Engineer: The target is the MerR-type helix-turn-helix domain of the transcriptional activator TipA from Streptomyces coelicolor: MSYSVGQVAGFAGVTVRTLHHYDDIGLLVPSERSHAGHRRYSDADLDRLQQILFYRELGFPLDEVAALLDD

The starting binder is an antibody Fv: VH: EVQLVQSGAEVKKPGASVKVSCKASGYTLTNHAIHWVRQAPGQGLEWIGYIDPRDDITTYARKFQGRVTMTADTSTSTVYMELSSLRSEDTAVYYCARALLGAIFSWGYWGQGTLVTVSS VL: DVQVTQSPSSLSASVGDRVTITCRSSQSLLSSDGDEVLSWYLHKPGKAPQLLIYEASNRASGVPDRFSGSGSGTDFTLTISSLQPEDFATYYCQQSVGKLRTFGQGTKVEIK

Computed backbone of the complex, before any changes:
């Protein structure tokens, strides 16, 4: 499935700004872009987001989260 | 509907241990951390620590390190907080809590509280 | 450890009053996500704490409009625009910027 940034923000309980920030720093890069240039997220992207948010709830800084998930 | 239901009141002597349970329903236990908070009579709220039941990751407030152990039983959707070497100052109402969806740093779901009394 | 200190420790007020409570942190509460990880809770004896405000300024679901939160960095404010009878309680700020959590010492709001 492919999801918009607004849909993902709703599912995960985060802001669109947060998703833009994660894209900007390379932590969660959407798998595709629409014809209009809008971010499109896959099911694998949602799985990664869930993992990011679990570590963030625990207080891990984003660089540590990136290192953990990219191994 | 997310619910956190705690075990009943306990009376303990100094030097003993207490194990308070928190049974979760309405969600999968391994999807969220459970935090423990207490309030002693005449005192404010005090955070004790959390457990992430998926990986058994725990973090304890420095005041409680060495005396507190948190565990989870995913088969019964229950977390436990055990406090050892009890003192009269540990008399308090103990709460378990979980983050609110969409607000992962804040606790919107709370157990009803468990009174632990430590007396000679 | 990050410490948060509330002011005042207690206050007396009448129904309809504007009430302001401050919370000051020993270090910035801006997370690496860009969120101000400061929460406000209401607590009454015999009841579980109730979340009022998350991420400094967002009302939790079901919280009346008279409650508002503001602030950033190290200085935060909870405002009750027109105090109601059910608002007499103790209020706590709580920080979550790292792995440890801390509460302020609490502010007791009493009827005048």
């Amino acid at each position: 499935m492919s999801y918009s940034v607004g849909q993902v923000a709703g599912f995960a309980g985060v802001t669109v700004r947060t998703l833009h920030h994660y894209d900007d720093i390379g932590l969660l890069v959407p798998s595709e872009r629409s014809h209009a240039g809008h971010r499109r997220y896959s099911d694998a992207d949602l799985d990664r987001l869930q993992q990011i948010l679990f570590y963030r709830e625990l207080g891990f800084p984003l660089d540590e989260v990136a290192a953990l998930l990219d191994d | 509907e997310v619910q956190l239901v705690q075990s009943g009141a306990e009376v303990k002597k100094p030097g003993a241990s207490v194990k308070v349970s928190c049974k979760a329903s309405g969600y999968t236990l391994t999807n969220h951390a459970i935090h423990w908070v207490r309030q002693a009579p005449g005192q404010g709220l005090e955070w004790i620590g959390y457990i992430d039941p998926r990986d058994d990751i725990t973090t304890y407030a420095r005041k409680f390190q060495g005396r507190v152990t948190m565990t989870a039983d995913t088969s019964t959707s229950t977390v436990y907080m055990e406090l050892s070497s009890l003192r009269s100052e540990d008399t308090a109402v103990y709460y378990c809590a979980r983050a609110l969806l969409g607000a992962i740093f804040s606790w919107g779901y709370w157990g009803q509280g468990t009174l632990v009394t430590v007396s000679s | 450890d990050v410490q948060v200190t509330q002011s005042p420790s207690s206050l007396s007020a009448s129904v309809g009053d504007r009430v302001t409570i401050t919370c000051r942190s020993s270090q910035s509460l801006l997370s690496s996500d860009g969120d101000e990880v400061l929460s406000w809770y209401l607590h009454k004896p015999g009841k579980a704490p109730q979340l009022l405000i998350y991420e400094a300024s967002n009302r939790a679901s079901g919280v009346p409009d008279r409650f508002s939160g503001s602030g950033s960095g190290t200085d935060f404010t909870l405002t009750i625009s027109s105090l109601q009878p059910e608002d007499f309680a103790t209020y706590y700020c709580q920080q979550s910027v790292g792995k440890l959590r801390t509460f302020g010492q609490g502010t007791k709001v009493e009827i005048k």

Where is the site?

Analyst: It spans target helix residues including Arg17, His21, Tyr22 and Leu53 through Leu58, the Gly59 to Pro61 loop, and Leu62 and Glu64 beyond it. Binder residues carry H: or L: for the heavy or light chain, target residues have no prefix, and numbering is sequential along each chain. All structures and binding outcomes here are computed, not measured.

Engineer: Would H:Asp55Tyr, in CDR-H2, hurt the binder's grip on the target?

Analyst: No, it is predicted to improve it. The starting design has no reliable placement on the target, whereas this candidate docks with the tyrosine against Phe54 and Tyr55. A neutral ring plausibly suits that aromatic patch better than a carboxylate, which is costly to take out of water. This becomes the current lead.

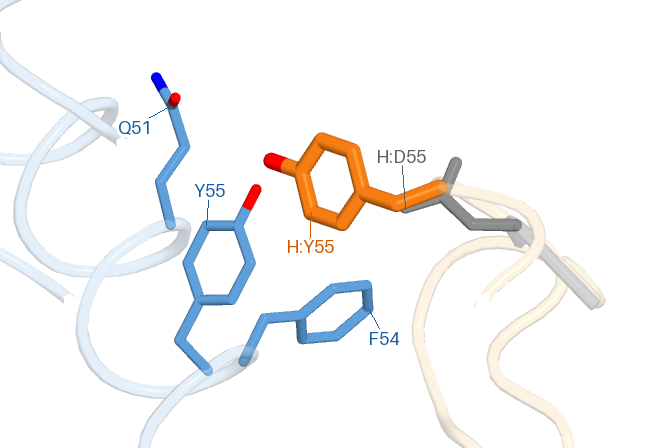
H:Asp55Tyr near target Gln51, Phe54 and Tyr55, with the old side chain gray, the new one orange and target residues blue. Only one of the repeated predictions is pictured each time, with dashes for its possible hydrogen bonds; the discussion ignores those that don't recur across predictions.

Engineer: Rate L:Ser32Asp, in CDR-L1: helps, hurts, or neutral?

Analyst: It helps in the prediction, and is carried forward. Serine only rests against Leu62. Aspartate keeps that contact, hydrogen-bonds to the Leu62 backbone and forms a salt bridge with Arg56, while its own backbone bonds to His21. Elsewhere, H:Ala33 gains a backbone hydrogen bond to Glu57, and L:Asp33 stops packing against Arg56. The added polar links probably account for the gain.

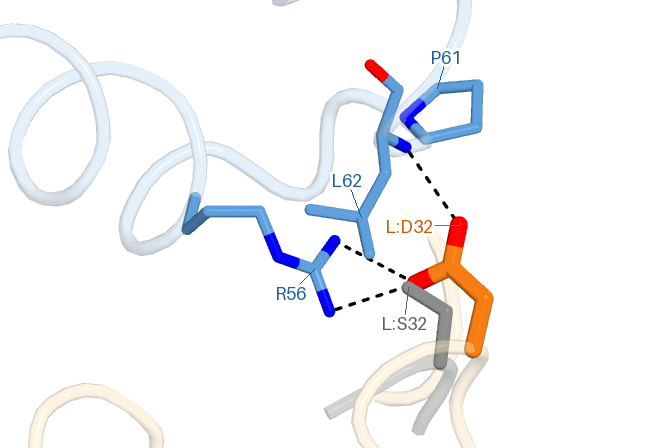
L:Ser32Asp beside target Arg56, Pro61 and Leu62.

Engineer: Does L:Lys99Arg, in CDR-L3, tend to improve or spoil binding?

Analyst: It seems to do neither in the model, so lysine stays. Both side chains lie against Gly59 and Phe60, but arginine loses the salt bridge to Glu64 despite keeping the charge. New packing by H:Asp52, H:Leu101 and L:Asp33 may compensate, though H:Ile57 leaves Leu58.

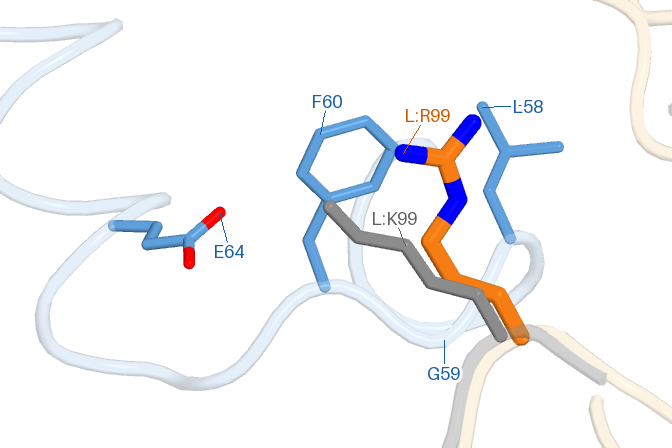
L:Lys99Arg with target Leu58, Gly59, Phe60 and Glu64.

Engineer: Does L:Gly34Leu, in CDR-L1, strengthen binding?

Analyst: Yes, predicted binding strengthens. Glycine only grazes Arg17, while leucine supplies a side chain that packs against His21, and covering that ring is the likely benefit. Nearby, L:Asp33 regains its packing against Arg56 and L:Asp32 gives up its salt bridge there. This candidate is now the current lead.

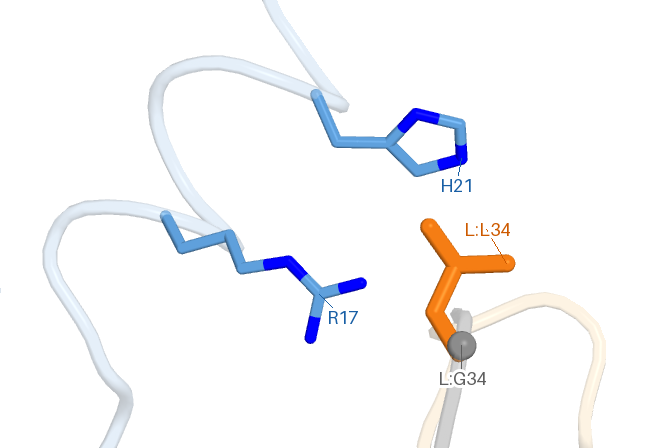
L:Gly34Leu next to target Arg17 and His21.

Engineer: Before I put L:Lys99Arg on the order sheet for this new lead, does it hurt binding?

Analyst: No, it is predicted to be essentially neutral again, and is not adopted. Arginine keeps the Gly59 and Phe60 contacts and drops the Glu64 salt bridge. H:His32 gains a hydrogen bond to Glu57, while H:Ile57 loses Leu58. Two ties suggest that this salt bridge is dispensable.

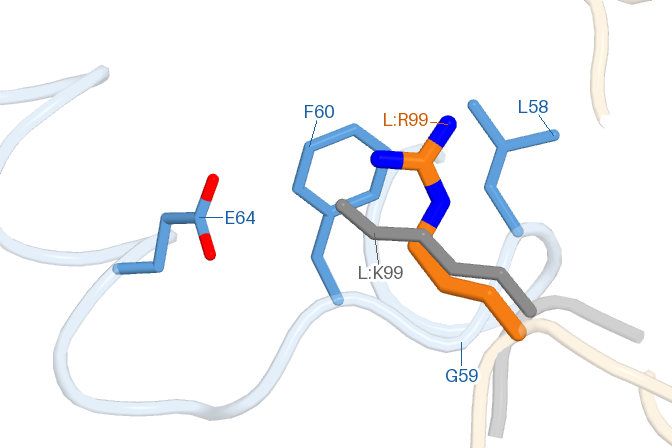
L:Lys99Arg alongside target Leu58, Gly59, Phe60 and Glu64.

Engineer: True or false: H:Ala33Arg, in CDR-H1, strengthens binding.

Analyst: False; predicted binding gets far weaker, and the binder no longer docks convincingly. Alanine sits at the edge of contact with Phe54, Glu57 and Leu58. Although an acidic partner is nearby, there is probably too little room for a long, charged side chain. Alanine stays.

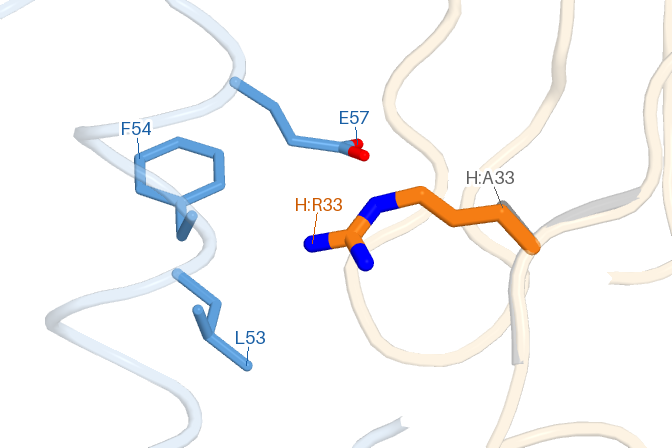
H:Ala33Arg near target Leu53, Phe54 and Glu57, with the old binder laid onto the new pose.

Engineer: Would H:Tyr55Ile hurt the binder's grip?

Analyst: Yes, it is expected to weaken binding, so tyrosine stays. Isoleucine still meets target Phe54 and Tyr55, but its neighbour H:Ile57 loses Leu58 and Phe60. Meanwhile H:His32 and H:Ala99 gain contacts with Glu57, and H:Arg54 bonds to target Tyr55. With changes in both directions, the contacts do not clearly explain the decline.

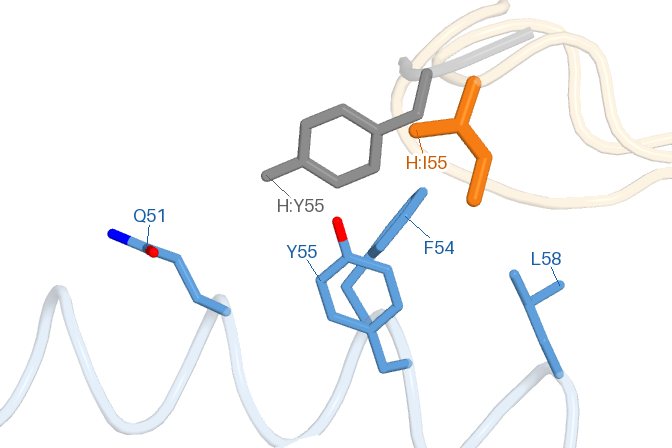
H:Tyr55Ile with target Gln51, Phe54, Tyr55 and Leu58.

Engineer: Rate L:Asp33Gly, in CDR-L1: helps, hurts, or neutral?

Analyst: Neutral, as modelled, and the current lead stands. Aspartate hydrogen-bonds to Tyr22 and both packs and pairs its charge with Arg56. Glycine trades all that for a backbone hydrogen bond to Arg17. The loop appears to compensate: L:Ser31 bonds to Arg56, L:Leu34 reaches Thr18, and L:Asp32 recovers its Arg56 salt bridge while releasing His21.

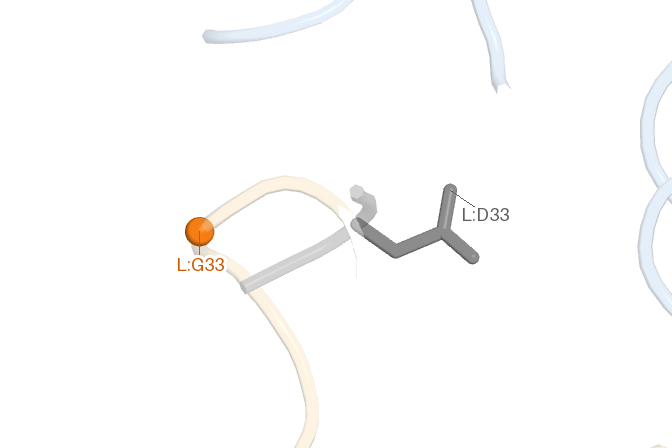
L:Asp33Gly with the old binder laid onto the new pose and no target residue close enough to draw.

Engineer: Does H:Tyr50Phe, in CDR-H2, tend to improve or spoil binding?

Analyst: It tends to spoil it, by the prediction, so tyrosine is retained. Either ring packs against Leu58, but phenylalanine lacks the hydroxyl and loses the hydrogen bond to that residue's backbone. H:Ile57 also slips off Leu58, while H:Ile104 gains Leu53. The missing bond is the simplest explanation, since the hydroxyl is the only chemical difference.

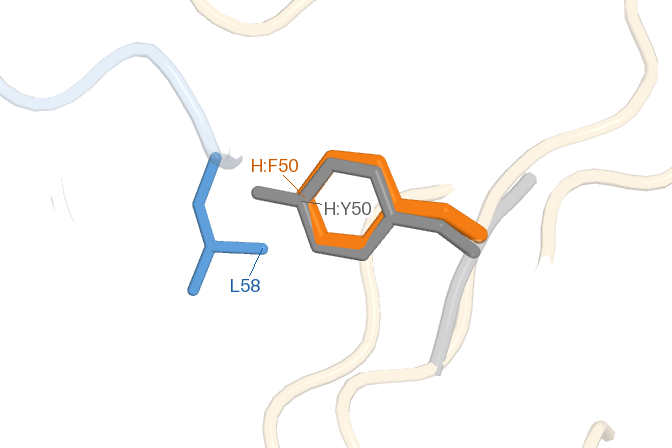
H:Tyr50Phe beside target Leu58.

Engineer: Does H:Asp52Gly, also in CDR-H2, strengthen binding?

Analyst: No, computed binding stays about the same, and the edit is set aside. Aspartate lies against Phe54 and Leu58, which glycine hardly reaches. H:His32 and H:Ala33 gain contacts with Glu57 and H:Ile57 with target Tyr55, while L:Asp33 loses packing against Arg56. Removing a charge from a hydrophobic patch may roughly repay the lost packing.

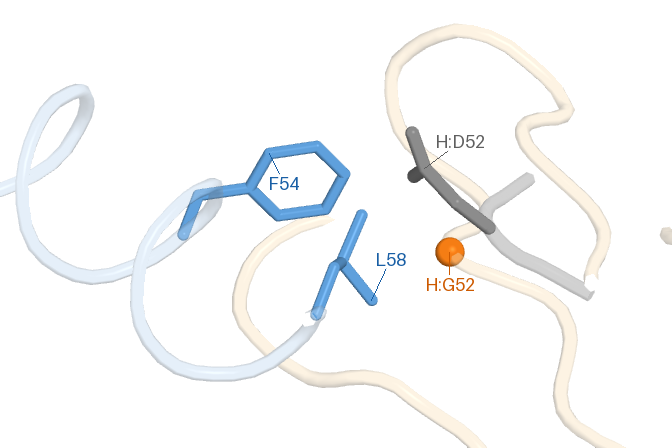
H:Asp52Gly near target Phe54 and Leu58.

Engineer: Before I order H:Tyr55Asn, does it hurt binding?

Analyst: No, the prediction is essentially neutral, and the current lead is unchanged. Asparagine loses Phe54 and merely brushes target Tyr55. H:Arg54 also leaves Phe54, and H:Ile57 leaves Leu58 and Phe60. Those losses do not explain a tie. The result does suggest that tyrosine's original benefit owes more to removing aspartate than to adding a ring.

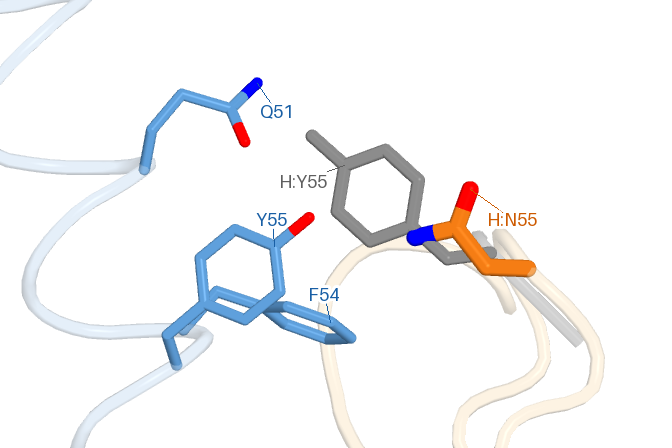
H:Tyr55Asn with target Gln51, Phe54 and Tyr55.

Engineer: True or false: H:Ala33Asn strengthens binding.

Analyst: False; modelled binding gets much weaker, and alanine stays. Its light contact with Phe54, Glu57 and Leu58 gives way to a complex too uncertain to interpret. Asparagine is neutral and much shorter than arginine, yet fares similarly, which suggests that even modest extra bulk is too much here.

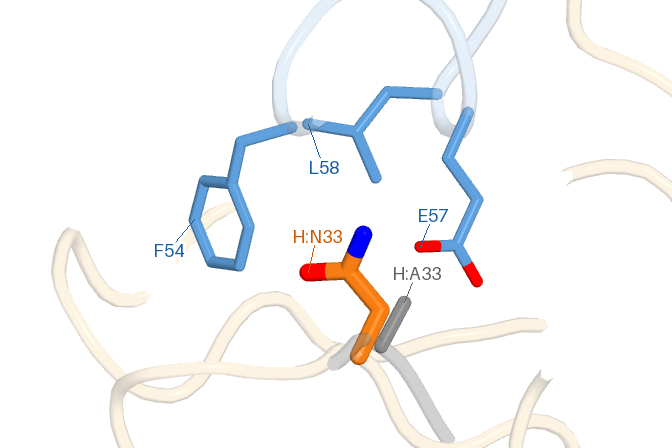
H:Ala33Asn beside target Phe54, Glu57 and Leu58.

Engineer: Would L:Lys99Gly hurt the binder's grip?

Analyst: Yes, it is predicted to weaken binding greatly, leaving no trustworthy docking. Glycine removes the side chain that lies along Gly59 and Phe60 and pairs with Glu64. Since arginine manages without that pairing, the likelier causes are lost packing, lost positive charge or a floppier loop. Lysine remains.

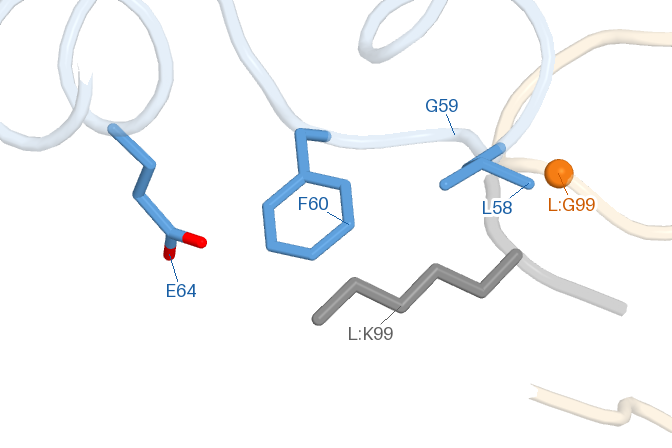
L:Lys99Gly with target Leu58, Gly59, Phe60 and Glu64.

Engineer: Rate L:Asp32Met: helps, hurts, or neutral?

Analyst: It hurts badly in the model, so aspartate stays. Methionine keeps the backbone bond to His21 and the packing against Leu62, and even adds Pro61, but loses the hydrogen bond to the Leu62 backbone. H:Ile57 loses Leu58 and Phe60, and L:Lys99 its salt bridge, while H:His32 bonds to Glu57. My inference is that a short hydrogen-bond acceptor anchors this loop in a way that extra hydrophobic surface cannot.

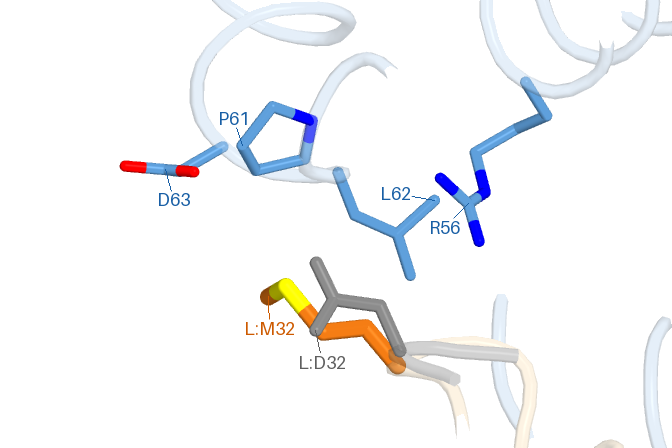
L:Asp32Met near target Arg56, Pro61, Leu62 and Asp63.

Engineer: Does L:Leu34Gln tend to improve or spoil binding?

Analyst: It tends to spoil predicted binding, and leucine is kept. Glutamine still rests against His21 and adds a backbone bond to Arg17, but H:Ile57 loses Leu58 and Phe60, and L:Lys99 its bridge to Glu64. A nonpolar side chain may cover His21 more favorably, although the local contacts alone do not establish that.

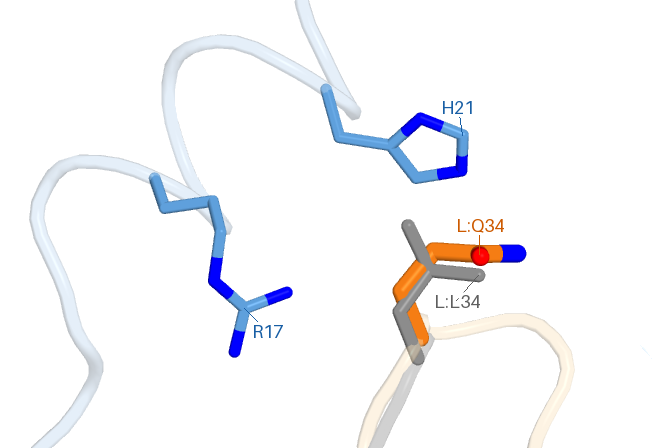
L:Leu34Gln beside target Arg17 and His21.

Engineer: Does H:Tyr55Trp strengthen binding?

Analyst: No, it is expected to stay about the same, so tyrosine remains. Tryptophan contacts Phe54 but no longer target Tyr55. H:Ile57 loses Phe60, and the salt bridge from L:Lys99 to Glu64 opens. The larger ring brings no evident benefit, consistent with bulk not being the main requirement here.

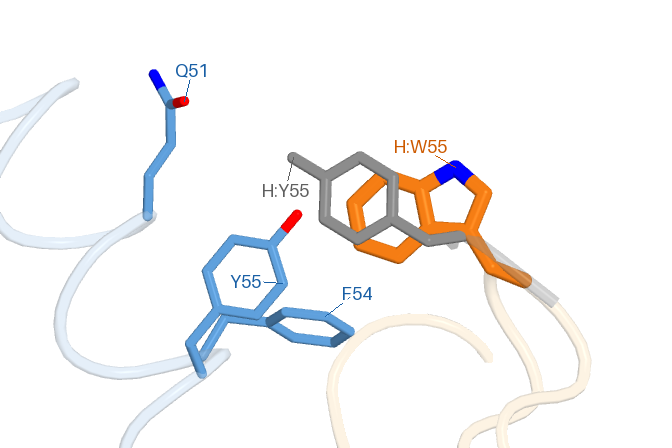
H:Tyr55Trp with target Gln51, Phe54 and Tyr55.

Engineer: Before H:Asp52Ala goes on the order sheet, does it hurt binding?

Analyst: No, it is predicted to help slightly, and this candidate becomes the current lead. Alanine packs against Phe54 and Leu58 just as aspartate does. It plausibly sheds an awkward charge beside these hydrophobic residues, as glycine does, while its methyl group preserves the contact that glycine gives up.

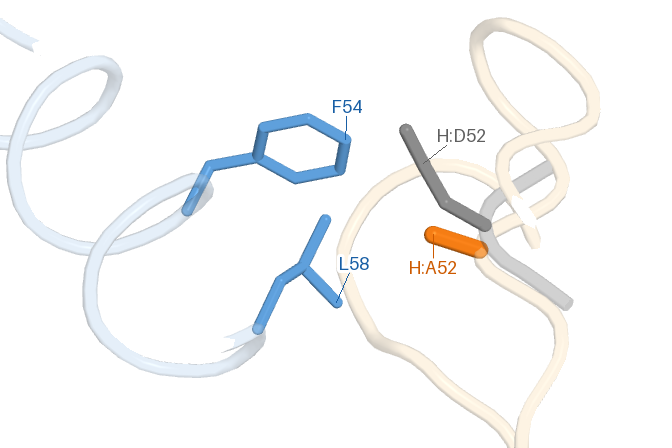
H:Asp52Ala next to target Phe54 and Leu58.

Engineer: Which design is best overall?

Analyst: The one combining H:Asp52Ala, H:Asp55Tyr, L:Ser32Asp and L:Gly34Leu: VH: EVQLVQSGAEVKKPGASVKVSCKASGYTLTNHAIHWVRQAPGQGLEWIGYIAPRYDITTYARKFQGRVTMTADTSTSTVYMELSSLRSEDTAVYYCARALLGAIFSWGYWGQGTLVTVSS VL: DVQVTQSPSSLSASVGDRVTITCRSSQSLLSDDLDEVLSWYLHKPGKAPQLLIYEASNRASGVPDRFSGSGSGTDFTLTISSLQPEDFATYYCQQSVGKLRTFGQGTKVEIK

It is predicted to bind far better than the start, though its modelled interface is only moderately confident.

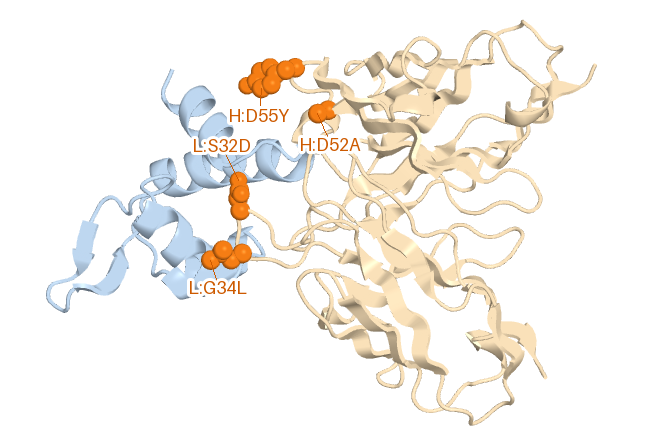
The whole final complex, with the target pale blue, the binder pale orange and side chains that differ from the start as orange spheres.

Engineer: What does this target want from a binder?

Analyst: Around target Phe54 and Leu58, the predictions favor uncharged side chains at H:55 and, slightly, at H:52, where alanine does best. Tyrosine, asparagine and tryptophan are comparable at H:55, while isoleucine does worse. H:Tyr50 supplies a hydroxyl for the Leu58 backbone, and H:Arg54 and H:Ile57 add packing.

In the final model, Glu57 is hydrogen-bonded by H:His32, the backbone of H:Ala33 and, through its own backbone, L:Arg101. H:Ile104 and H:Phe105 cover Arg56. Of these binder positions only H:33 is varied, and it appears to need a small residue.

On the light chain, the predictions favor aspartate at L:32 for the Leu62 backbone, leucine at L:34 against His21, and a long, positive side chain at L:99 along Gly59 and Phe60. L:Asp33 engages Tyr22 and Arg56, but glycine is tolerated there. The predictions weigh most heavily against enlarging H:Ala33, cutting L:Lys99 to glycine or replacing L:Asp32 with methionine, and also against removing the H:Tyr50 hydroxyl or putting glutamine at L:34.